Client: The target is the HTH-type transcriptional regulator RipA, from Actinomycetes.

Target sequence: MPTDPRARAIAEQLIAHPADQRELTAWADHVHAGVRTLSRLFRAETGLSFATWRTQVRIRAAIPMLAGGTPVNAAARAVGYRKPSAFIAAFRRVTGHTPGTYLTTPR

Starting minibinder: SDDDDSAERARNGKIVLKIMKKNYPDSDIYKKFKKSGDYDELVRAFASGEFSMKDMRALLKLFVKMNREAR

Consultant: All structures and binding effects here are predictions, not measurements, and may be mistaken.

Client: The first mutant makes M56L, N67V and R68F in binder helix 4. On the target, M56 meets R60 and I63, N67 grazes A67 through G69, and R68 lies against P106. What happens?

Consultant: It ranks lower than the start, which remains the current lead. No reliable pose emerges, so the new contacts are unknown and no single change can be blamed.

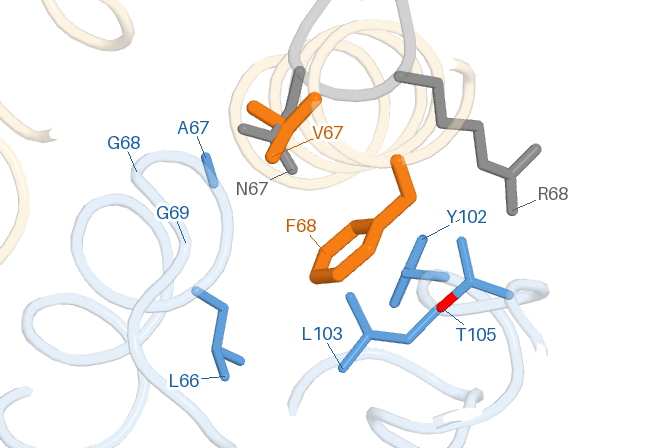
Close-up of R68F and N67V near target A67, G68, Y102 and T105, with old side chains gray, new ones orange and target residues blue. In every panel, a dashed line is a polar contact in that particular model; some don't hold up in repeat predictions, and the text doesn't count them.

Client: What about I15H with F46Y? Binder I15, in helix 1, has no steady contact, while F46, in helix 3, rests on target P64.

Consultant: The pair is predicted to weaken binding, leaving the binder's placement uncertain. Both changes add polarity to hydrophobic positions, which might disturb the interface or the binder's own fold.

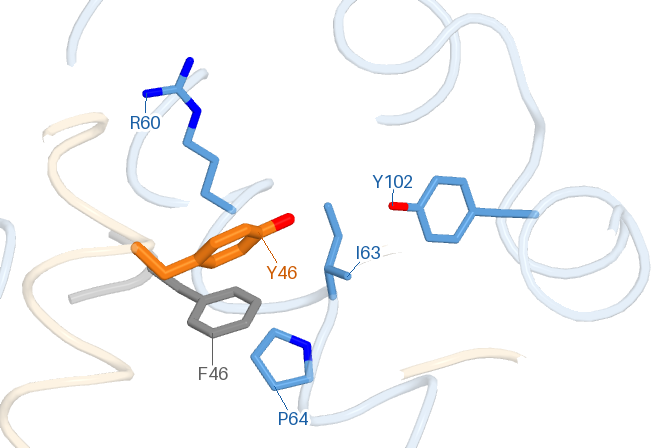
F46Y beside target R60, I63, P64 and Y102.

Client: And F46D alone, replacing that same ring on target P64?

Consultant: Predicted affinity decreases, again without a dependable pose. Aspartate is short and charged, so it probably cannot replace a nonpolar surface against proline.

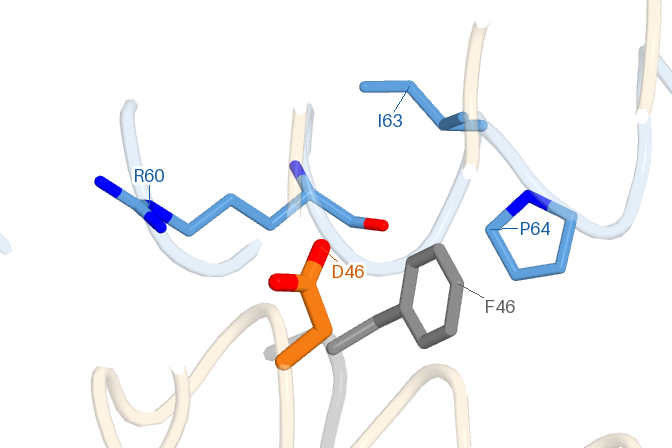
F46D laid onto the earlier pose, with target R60, I63 and P64.

Client: Next come F51G, R57Q and K61A. Loop residue F51 makes a backbone hydrogen bond to target R60, and in helix 4, R57 touches target T95 and K61 target Y102.

Consultant: The modelled interaction gets weaker, so the start stays. The new contacts cannot be trusted. Glycine may loosen the loop and the shorter side chains may lose packing, but these effects are inseparable here.

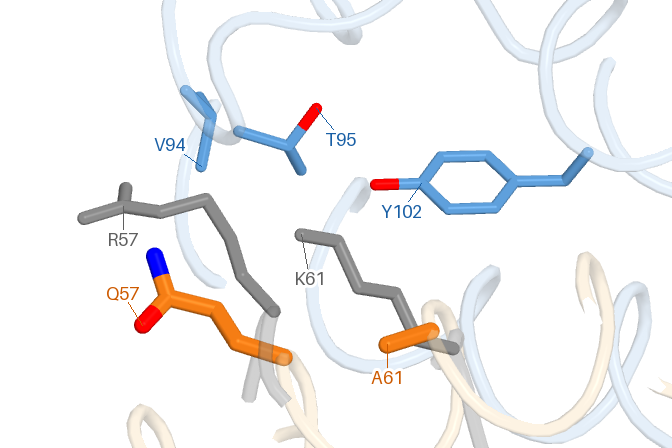
R57Q and K61A near target V94, T95 and Y102.

Client: How do A47I and L60V fare? A47, in helix 3, contacts target I15 and A61. L60, in helix 4, contacts target I63, F91 and Y102.

Consultant: They are predicted to strengthen binding, and this becomes the current lead. I47 keeps alanine's partners and adds target V57, while V60 gives up target F91. The pose shifts, bringing binder F46 against target R60 and binder S48 against target M1, while binder N12, V43 and M53 lose contacts. Isoleucine plausibly fills the hydrophobic patch better, though neither change appears alone.

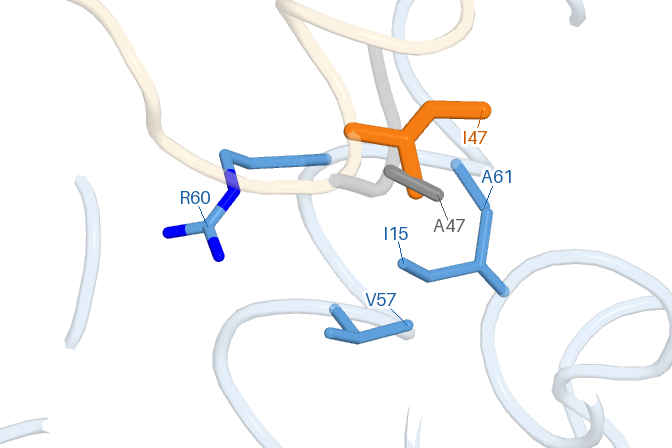
A47I among target I15, V57, R60 and A61.

Client: What does R57G do? That helix 4 arginine now only brushes target R107.

Consultant: It is predicted to be deleterious. Glycine just grazes target Y102, so contacts explain little. Its flexibility may destabilize the helix.

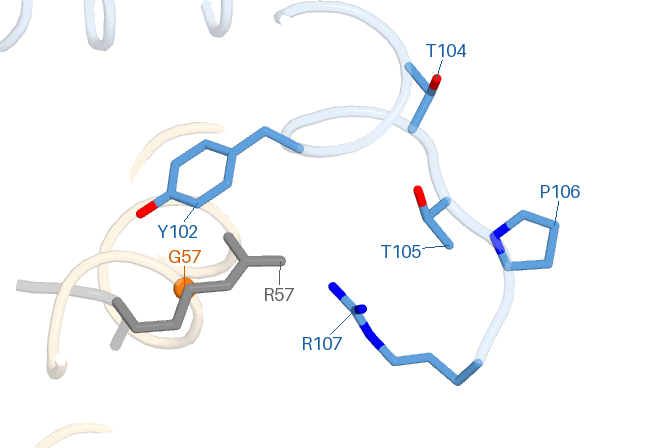
R57G with target Y102 and T104 through R107.

Client: And S48A, where the helix 3 serine sits against target M1?

Consultant: Predicted affinity increases, and S48A joins the current lead. Alanine keeps target M1 and also reaches target I15. Dropping the hydroxyl probably suits these nonpolar neighbours, and alanine also favors a helix.

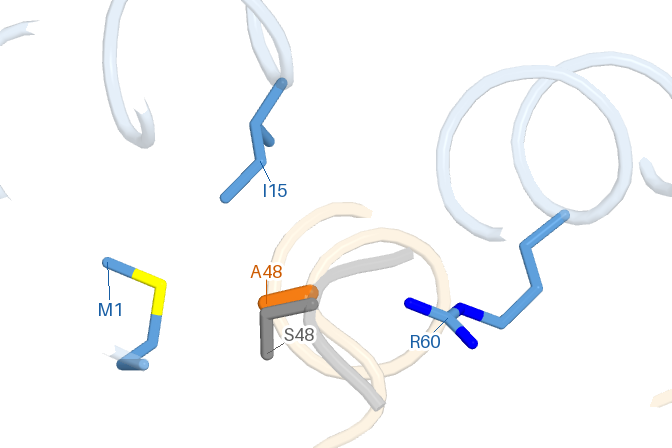
S48A beside target M1, I15 and R60.

Client: Now take A48S, E50T and N67Q. A48 contacts target M1 and I15, loop residue E50 skims target M1, and N67 lies against target A67 and G68.

Consultant: This mutant ranks far lower and has no convincing pose. Restoring serine undoes the previous gain and likely contributes, but the other changes may share in so large a drop.

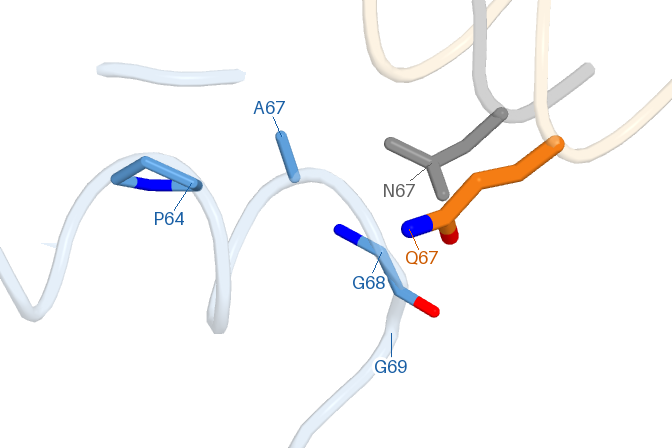
N67Q near target P64, A67, G68 and G69.

Client: What about G49E, K61W and F63K? G49, in the loop, lightly touches target R60. In helix 4, K61 meets target P106 and F63 meets target P64.

Consultant: The modelled interaction gets much weaker, and the binder cannot be placed reliably. A charge replacing the ring against proline could be costly, as could a bulky tryptophan or the loss of a flexible loop glycine.

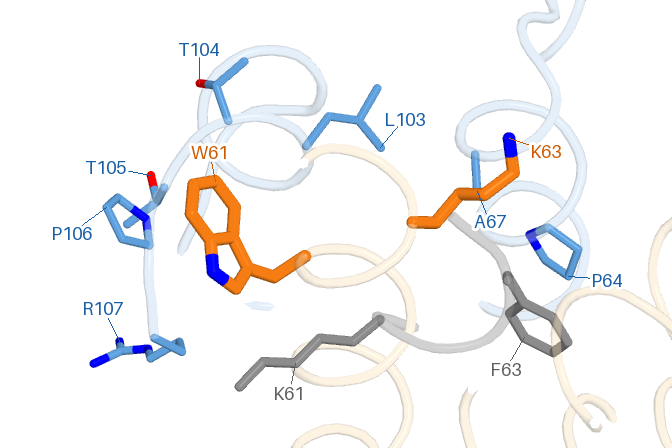
K61W and F63K with target P64, A67 and L103 through R107.

Client: And K61R alone, at the lysine touching target P106?

Consultant: It is predicted to be neutral, so the current lead keeps lysine. Arginine retains the contact and adds a hydrogen bond to the backbone of target P106. That bond may merely replace one with water.

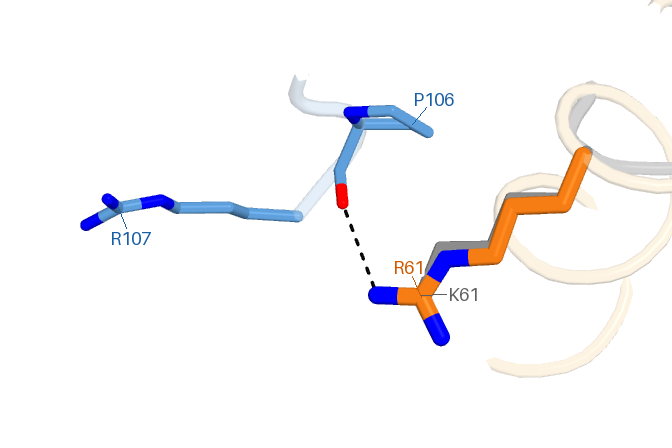
K61R beside target P106 and R107.

Client: Next are D40A, F46L and M56I. D40, in helix 3, has no stable partner. F46 contacts target R60, I63 and P64, with a backbone hydrogen bond to R60, and M56 also leans on target R60.

Consultant: The combination is predicted to be beneficial and becomes the current lead. L46 keeps the backbone bond but packs only against target P64, I56 stays on target R60, and A40 remains unengaged. As the pose shifts, helix 1 gains contacts: R9 hydrogen-bonds to the backbone of target I15 and A16, and N12 meets target P64. Binder F63 loses target P64, and binder N67 loses target A67. The new side chains may let the binder settle better, but none earns individual credit.

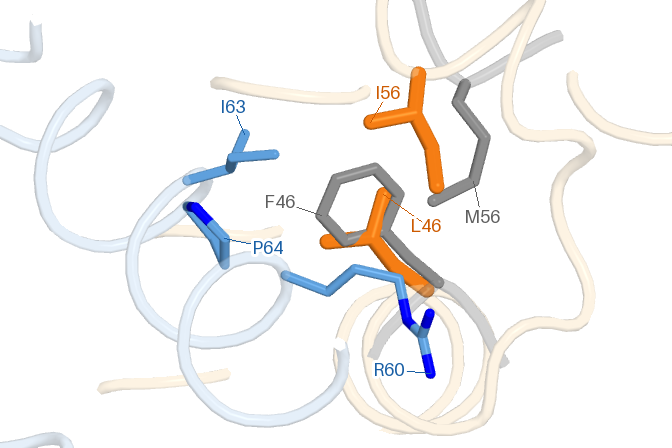
F46L and M56I against target R60, I63 and P64.

Client: What happens with N12K, I15V and I29V? N12 touches target P64, binder I15 now touches target A67, and I29, in helix 2, has no lasting target contact.

Consultant: Predicted affinity decreases sharply. None of the new residues holds a contact, and the pose shifts. Binder R9 loses its hydrogen bonds and binder V16 leaves target P64, although binder R57 gains bonds to the backbone of target Y102 and T105. Losing helix 1's grip is the likely cost.

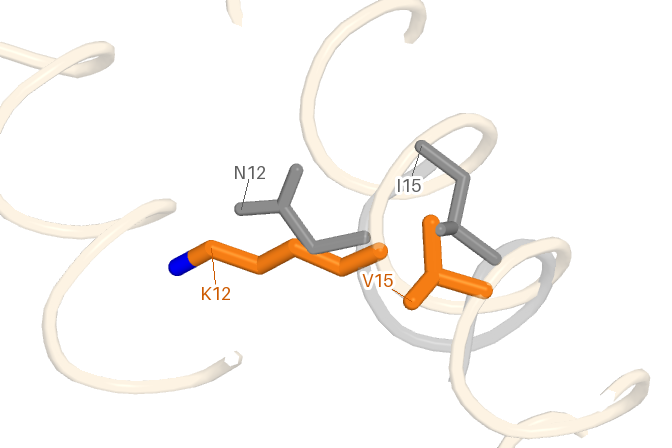
N12K and I15V, with the old binder laid onto the new pose and no target residues drawn.

Client: And D2S? That aspartate, early in helix 1, just brushes target H17.

Consultant: It ranks about the same and is not kept. Serine has no steady partner. Binder R9 loses its bond to target A16 and binder V64 leaves target H97, but binder R71 also moves away from the like-charged target R107, which may compensate.

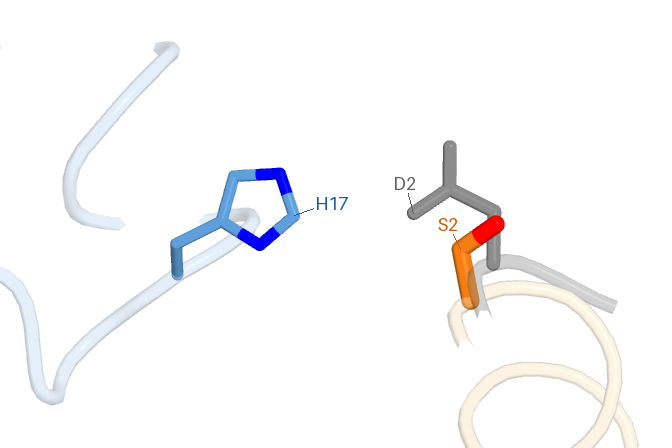
D2S near target H17.

Client: How about L46F with N67G? L46 has its backbone bond to target R60 and rests on target P64. N67 now lies against target Y102 and hydrogen-bonds to its backbone.

Consultant: Together they are predicted to weaken binding greatly. The binder adopts a different pose, where F46 adds packing against target R60 and I63, while G67 only skims target A67 and G68. Either the lost tyrosine contact or the larger ring could be responsible.

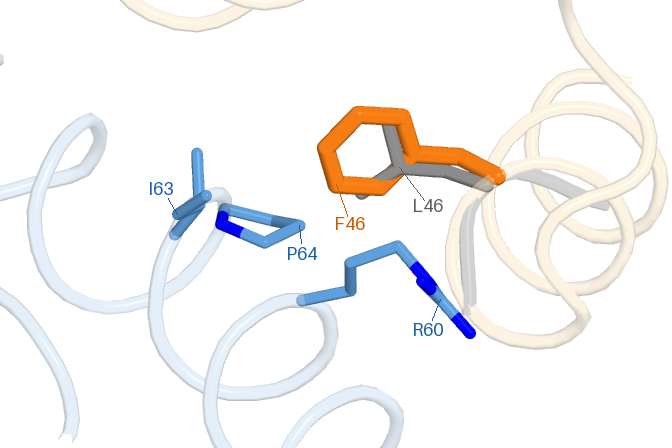
L46F with target R60, I63 and P64.

Client: Suppose L46F, at that same leucine, comes with K34A and A58I? Neither K34, in helix 2, nor A58, in helix 4, steadily touches the target.

Consultant: This also ranks far lower, with a different pose. F46 again contacts target R60, I63 and P64, while A34 and I58 stay unengaged. Suspicion falls on the shared L46F, though it is never isolated. Earlier leads carry phenylalanine, so any penalty may depend on the newer binding arrangement.

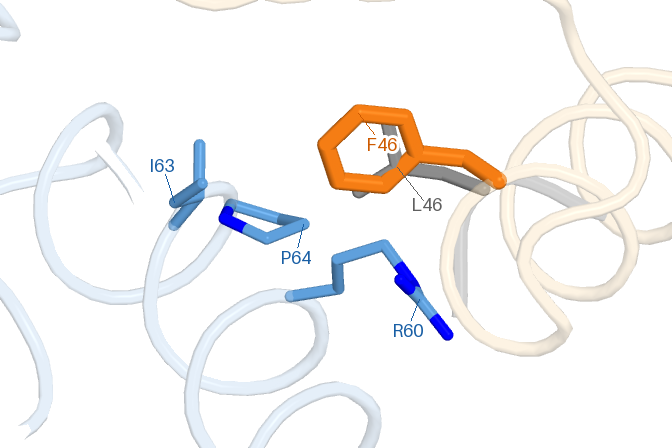
L46F in this mutant, beside target R60, I63 and P64.

Client: What about K61F? The lysine now makes only glancing contact with target H97.

Consultant: The modelled interaction gets weaker. Phenylalanine scarcely reaches target P106, binder V60 and V64 lose target H97, and binder R9 loses its bond to target A16. The ring seems to disturb nearby packing without finding a pocket.

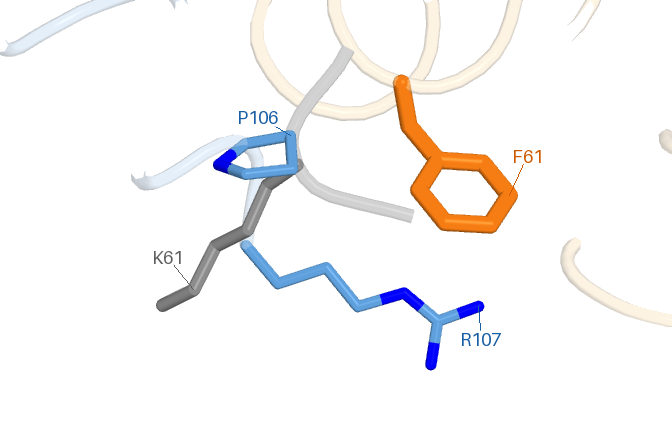
K61F near target P106 and R107, with the old binder laid onto the new pose.

Client: Which design comes out best overall?

Consultant: The current lead, carrying D40A, F46L, A47I, S48A, M56I and L60V. It ranks far higher than the start, and its interface is predicted with confidence.

Final sequence: SDDDDSAERARNGKIVLKIMKKNYPDSDIYKKFKKSGDYAELVRALIAGEFSMKDIRALVKLFVKMNREAR

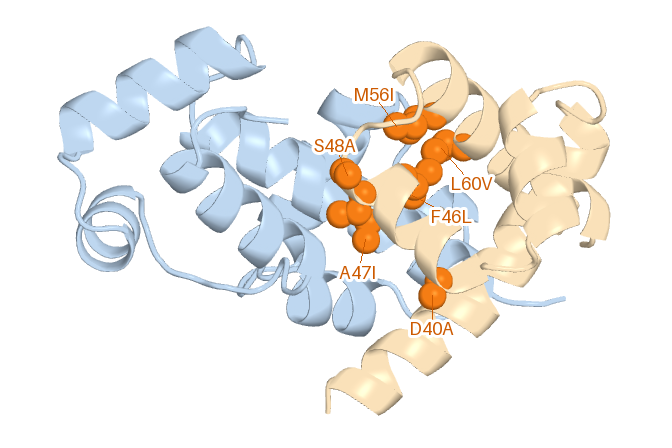
The final complex, with the target pale blue, the binder pale orange and side chains that differ from the start as orange spheres.

Client: So what does this target want from a binder?

Consultant: The predictions favor aliphatic side chains in helix 3: L46 on target P64, I47 on target I15 and A61, and A48 on target I15, with backbone bonds from L46 and I47 to target R60. Only alanine at 48 shows its benefit in isolation.

In helix 4, they favor I56 against target R60, and V60, F63 and V64 across the target surface formed by I63, A67, T95, H97, T101 and Y102. Polar side chains supply bonds to the target backbone: binder R9 to I15 and A16, binder R57 to V94, and binder N67 to Y102. Binder N12, I15 and V16 hold helix 1 against target P64 and A67.

In the binder, the predictions argue against aspartate at 46, glycine at 57 and phenylalanine at 61. With less certainty, because the changes come in groups, they also disfavor lysine at 12 or 63, glycine at 67 and a return to phenylalanine at 46.